# A nanobody and its variants against a DUF222 domain-containing protein

Let us begin with the surface the binder covered: a patch of helices, with a short strand and neighbouring loops, on a DUF222 domain-containing protein from Mycobacteriaceae.

Here was the target: MELPQYPQPIEVASNDRSITVGVNAWGQPTGVQLTEDARRLAGAELAARIKALYEIAKTAALAVHNVEHHRETKTWMPSWPTANHVETLLRGLTF

And here was the starting nanobody: EVQLVESGGGLVQPGGSLRLSCAASGRLFFLLSLAWYRQAPGKGRELVAGILADGDTIYADSVKGRFTISRDNAKNTLYLQMNSLRPEDTAVYYCAALGIVQSPDEDEFNNNVNYWGQGTLVTVSS

Every structure and every effect on binding was computed, not measured. Numbering ran sequentially along each chain, without an antibody scheme. Each candidate was built on the best design so far, the baseline, and only improvements were carried forward.

## p.Arg27Thr and p.Leu31Ala

With p.Arg27Thr and p.Leu31Ala in the binder's first binding loop, CDR1, the predicted association seemed to deteriorate. One removed a positive charge and the other shortened a hydrophobic side chain. Neither this candidate nor the start could be placed reliably on the target, so contacts offered no explanation.

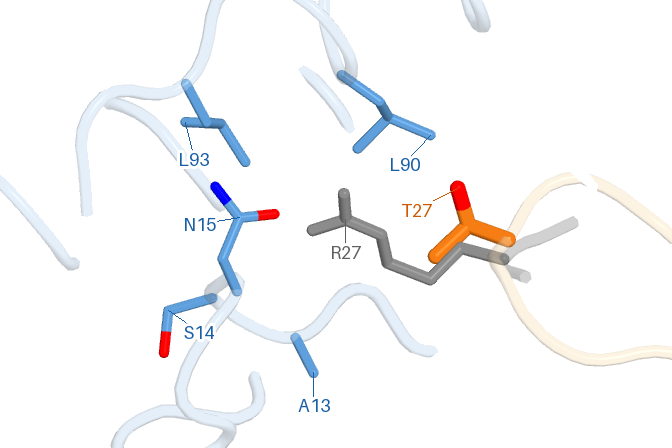
The binder's p.Arg27Thr, with the old side chain in gray, the new in orange, and target residues including Ala13, Asn15 and Leu90 in blue. Only one of the repeated predictions is pictured each time, with dashes for its possible hydrogen bonds; the description keeps to bonds found in a majority of the models.

## p.Phe30Arg and p.Asp54Arg

With p.Phe30Arg in CDR1 and p.Asp54Arg in CDR2, the modelled binder engaged the target worse than the baseline did. Both made their loops more positive, but the pose remained uncertain and their effects could not be separated.

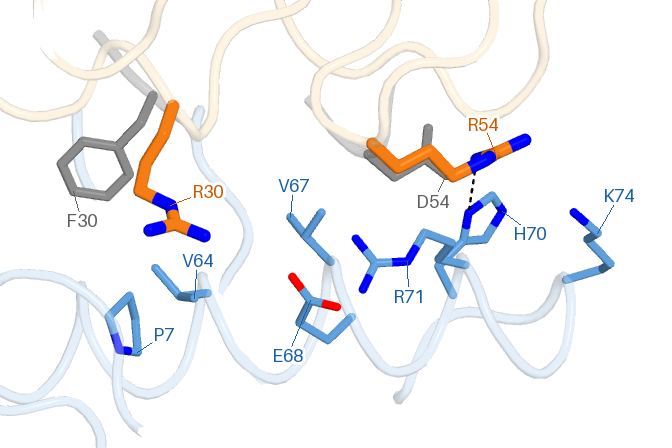
The binder's p.Phe30Arg and p.Asp54Arg, with target Pro7, Val64, His70, Arg71 and Lys74.

## p.Phe30Asn

On its own, p.Phe30Asn left the nanobody a weaker predicted binder. A small polar amide replaced an aromatic ring in CDR1. Lost hydrophobic surface may have mattered, though there was no dependable pose to check.

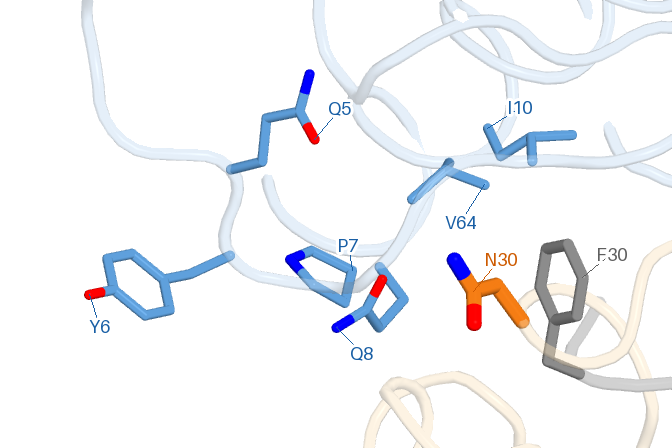
The binder's p.Phe30Asn, with target Tyr6, Pro7, Ile10 and Val64.

## p.Phe30Ser and p.Ile100Gly

By prediction, p.Phe30Ser in CDR1 and p.Ile100Gly in CDR3 probably left the nanobody binding less tightly. Both removed hydrophobic bulk, and with the placement still unresolved, neither could be singled out.

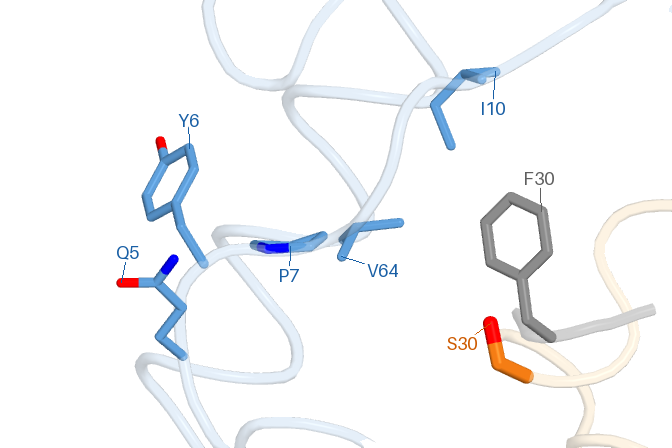
The binder's p.Phe30Ser, with target Tyr6, Pro7, Ile10 and Val64.

## p.Leu32Tyr

For p.Leu32Tyr in CDR1, the computed verdict was a probable improvement. A well-defined pose appeared, in which Tyr32 just grazed target Glu87. A hydroxyl-bearing ring plausibly suited an acidic neighbour better than leucine did, although so light a contact hardly explained the whole gain. This candidate became the baseline.

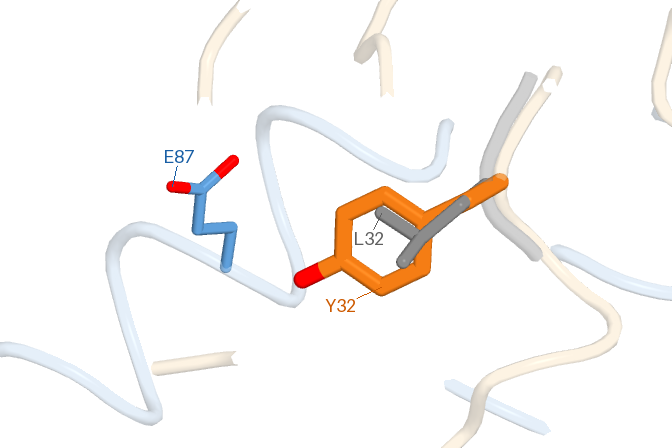
The binder's p.Leu32Tyr, with target Glu87.

## p.Phe30Val

With p.Phe30Val, the modelled association seemed to weaken. In the baseline, Phe30 nestled against target Tyr6, Pro7, Ile10 and Val64; with valine, the pose became uncertain. Since valine is also hydrophobic, this nonpolar cluster apparently needed the reach and broad face of the ring.

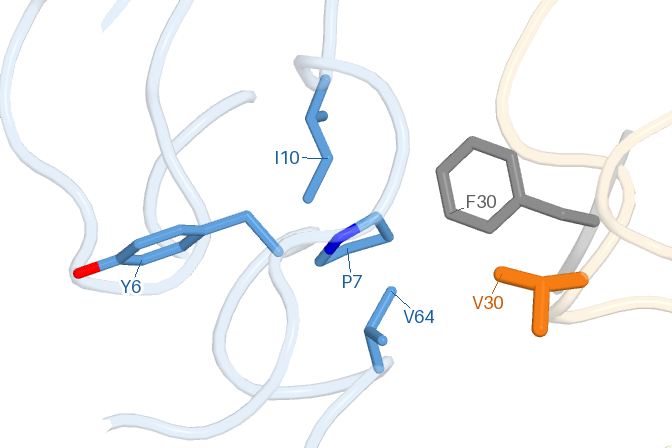
The binder's p.Phe30Val, with target Tyr6, Pro7, Ile10 and Val64.

## p.Ala53Phe

With p.Ala53Phe in CDR2, predicted engagement was poorer than the baseline's. Alanine's methyl group had rested on target Val67, whereas phenylalanine gave no reliable placement. There was perhaps too little room for a ring.

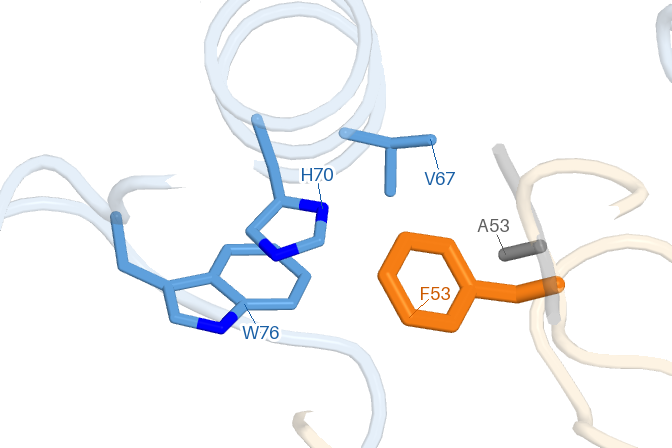
The binder's p.Ala53Phe, with target Val67, His70 and Trp76.

## p.Phe30Thr and p.Tyr32Arg

Together, p.Phe30Thr and p.Tyr32Arg left a far weaker predicted binder, with no settled pose. CDR1 lost both the ring on the target's nonpolar cluster and the ring beside target Glu87. Arginine could in principle pair with that glutamate, but it did not rescue this combination.

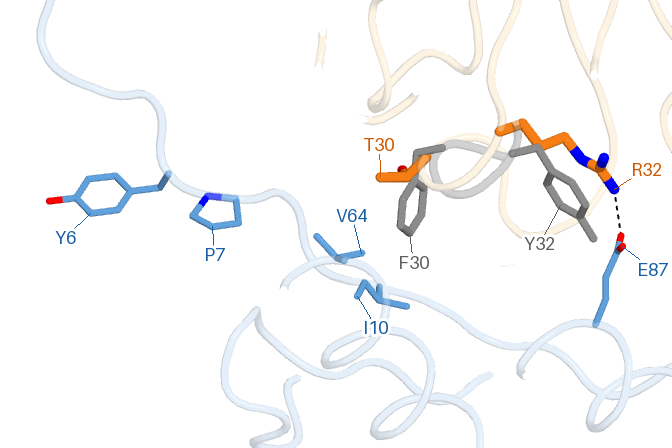
The binder's p.Phe30Thr and p.Tyr32Arg, with target Tyr6, Pro7, Ile10, Val64 and Glu87.

## p.Gly26Asp

In the model, p.Gly26Asp in CDR1 probably loosened binding. Gly26 had brushed target Arg17, so you might have expected a salt bridge, yet the placement became unreliable. The contacts did not explain this; the loop may have disfavored a negative charge there.

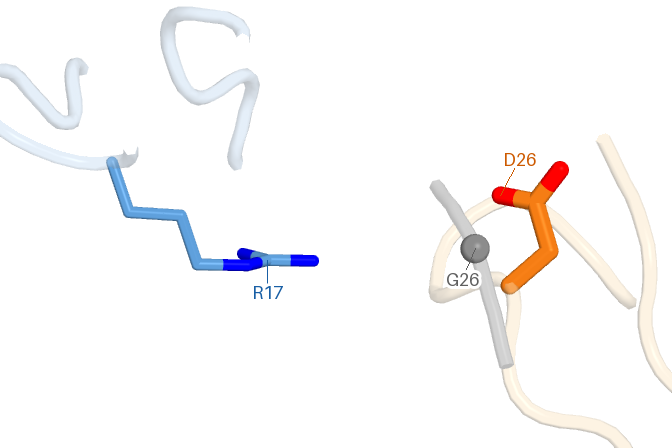
The binder's p.Gly26Asp, with target Arg17.

## p.Phe30Pro

For p.Phe30Pro, the prediction was a probable impairment. The ring's packing against target Tyr6, Pro7, Ile10 and Val64 gave way to an undefined pose. Proline also restricts the backbone, but the missing ring was common to all these replacements at position 30.

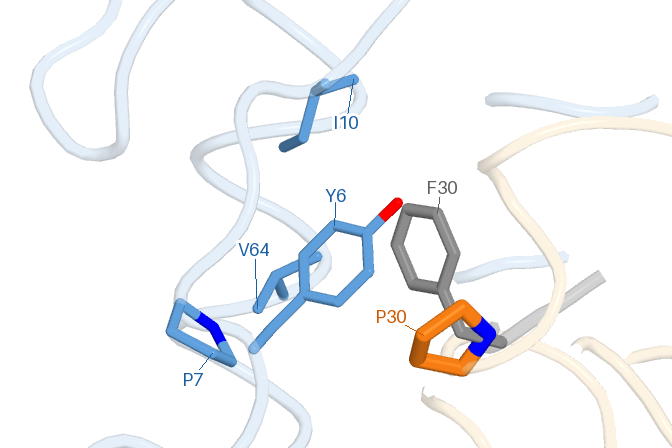
The binder's p.Phe30Pro, with target Tyr6, Pro7, Ile10 and Val64.

## p.Leu52Thr and p.Asp54Glu

With p.Leu52Thr and p.Asp54Glu in CDR2, the computed association seemed to deteriorate, and no clear pose remained. Leu52 had only skimmed target His70, while Asp54 had hydrogen-bonded to it, leaned on target Arg71 and formed a salt bridge with target Lys74. Glutamate kept the charge, so its extra length may have spoiled the fit, though the threonine could also have been responsible.

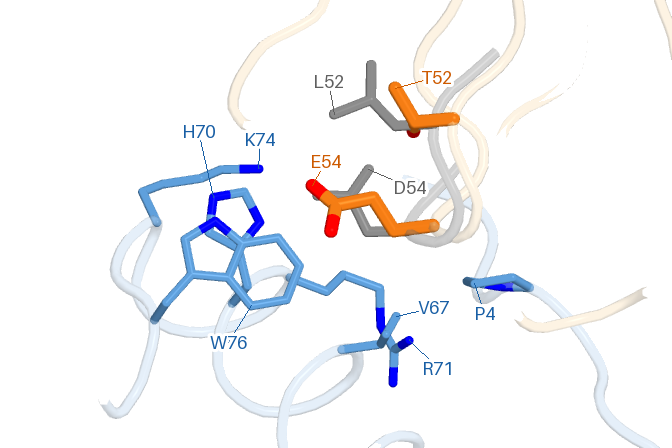
The binder's p.Leu52Thr and p.Asp54Glu, with target His70, Arg71 and Lys74.

## p.Gly26Gln and p.Gly99Ala

With p.Gly26Gln in CDR1 and p.Gly99Ala in CDR3, predicted engagement was far better than the baseline's. Position 26 merely traded a faint contact with target Arg17 for one with Leu90. Gly99 had scarcely reached target Asn84, but Ala99 settled against Ala83, Asn84 and Glu87 and made a backbone-to-backbone hydrogen bond with Asn84.

Elsewhere, binder Gln102 gained a backbone hydrogen bond to target Trp76. Binder Arg27 left target Ala13, Asn15 and Leu90 for a salt bridge with Glu11, close to the like charge of Arg17. Alanine, adding a methyl group and limiting flexibility, seemed the likelier contributor, but was not tested alone. Both replacements entered the baseline.

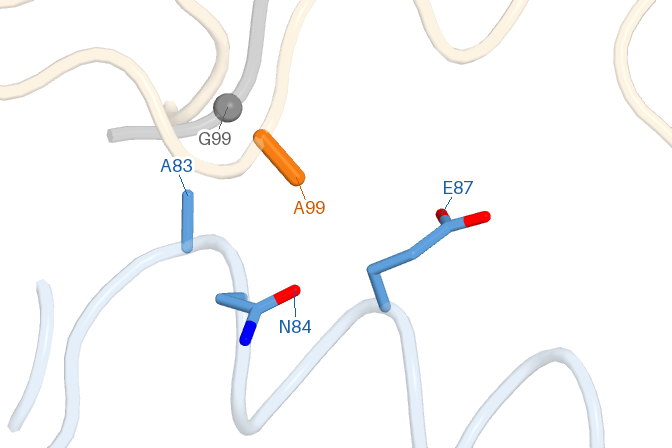
The binder's p.Gly99Ala, with target Ala83, Asn84 and Glu87.

## p.Leu28Val and p.Gln102Phe

The pair p.Leu28Val in CDR1 and p.Gln102Phe in CDR3 left a far weaker binder in the model. Leu28 had spanned target Val12, Ala60 and Leu90, whereas the shorter valine met only Val86. Phe102 lay against target Trp76 and Thr82 but lacked glutamine's backbone hydrogen bond to Trp76. Binder Arg27 also swung back to its earlier partners. The lost packing, the lost bond or both could have caused the drop.

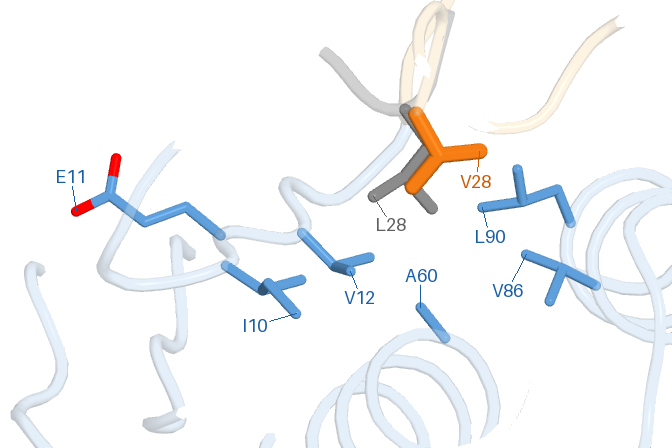
The binder's p.Leu28Val, with target Val12, Ala60, Val86 and Leu90.

## p.Ala53Pro and p.Gln102Glu

By prediction, p.Ala53Pro and p.Gln102Glu probably left the nanobody binding about as tightly. Compact proline kept alanine's contact with target Val67, consistent with a site short of space. Glu102, shaped much like glutamine, preserved the packing and backbone hydrogen bond with target Trp76 and added a hydrogen bond to Thr82. With no clear net gain, neither was carried forward.

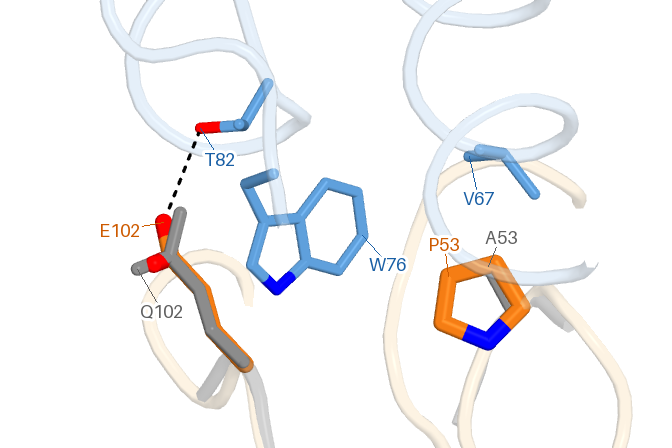
The binder's p.Ala53Pro and p.Gln102Glu, with target Val67, Trp76 and Thr82.

## p.Leu31Phe and p.Tyr32Thr

For p.Leu31Phe with p.Tyr32Thr, the computed verdict was a probable impairment, and a large one. Leu31 had fitted among target Ala60, Ala63, Val64 and Val86, and Tyr32 by now both lay against and hydrogen-bonded to target Glu87. The candidate had no trustworthy pose. Phenylalanine may have crowded the first site, and threonine may have fallen short of the second.

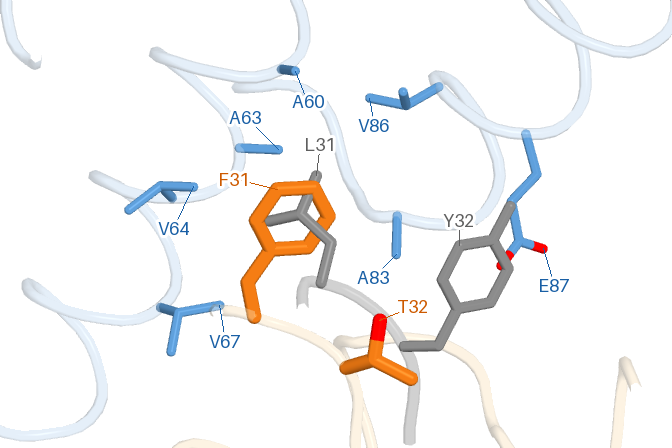
The binder's p.Leu31Phe and p.Tyr32Thr, with target Ala60, Ala63, Val64, Val86 and Glu87.

## p.Gln26Gly and p.Ile100Gly

With p.Gln26Gly and p.Ile100Gly, the predicted association seemed to improve. Position 26 gave up its faint contact with target Leu90, and Gly100 only grazed target Asn84, where isoleucine had packed. Binder Arg27 left target Glu11 and the like-charged Arg17, rested on Ala13, and regained hydrogen bonds to Asn15 and the Ala13 backbone.

Reduced contact at the replaced positions did not explain the gain; perhaps glycine let the loops settle more comfortably. Recall that p.Ile100Gly had fared worse alongside p.Phe30Ser, and it was never tested alone. Both replacements were kept.

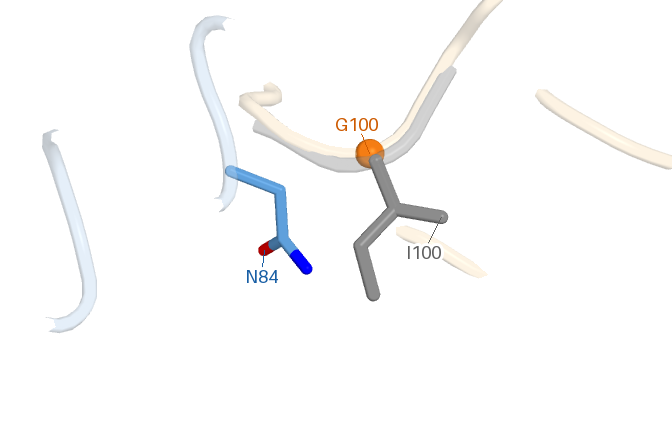
The binder's p.Ile100Gly, with target Asn84.

## p.Leu32Tyr, p.Gly99Ala and p.Ile100Gly together

That last candidate was the best overall, with far better predicted binding than the start. It carried these three replacements, position 26 having returned to glycine.

Its sequence was: EVQLVESGGGLVQPGGSLRLSCAASGRLFFLYSLAWYRQAPGKGRELVAGILADGDTIYADSVKGRFTISRDNAKNTLYLQMNSLRPEDTAVYYCAALAGVQSPDEDEFNNNVNYWGQGTLVTVSS

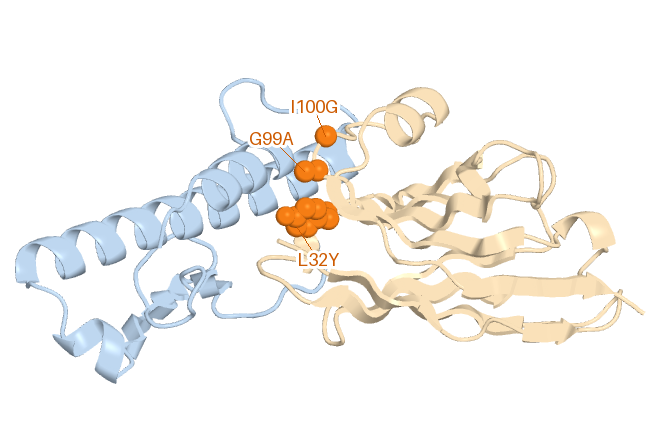
The whole final complex, with the target in pale blue, the binder in pale orange and the side chains that differed from the start as orange spheres.

So what did this target want from a binder? The predictions favored a hydrophobic CDR1 with well-matched shapes: Leu28 reaching target Val12 and Ala60, aromatic Phe30 on target Tyr6, Pro7, Ile10 and Val64, and Leu31 among the target's helical alanines and valines. They also favored compact residues at binder positions 53 and 99, facing target Val67 and the helix around Asn84, with glycine accommodated at 100.

Around that core, the favored design offered polar partners. Binder Tyr32 and Tyr115 hydrogen-bonded to target Glu87, and binder Arg27 to target Ala13 and Asn15. Binder Asp54 and Asp56 faced the target's His70, Arg71 and Lys74, while glutamine or glutamate at 102 kept a backbone hydrogen bond with target Trp76.

The predictions argued most directly against losing the ring at binder position 30, adding a bulky ring at 53 or placing aspartate at 26. Less certainly, because those replacements came in pairs, they disfavored resizing Leu28 or Leu31, giving up Tyr32, and lengthening Asp54 or reversing its charge.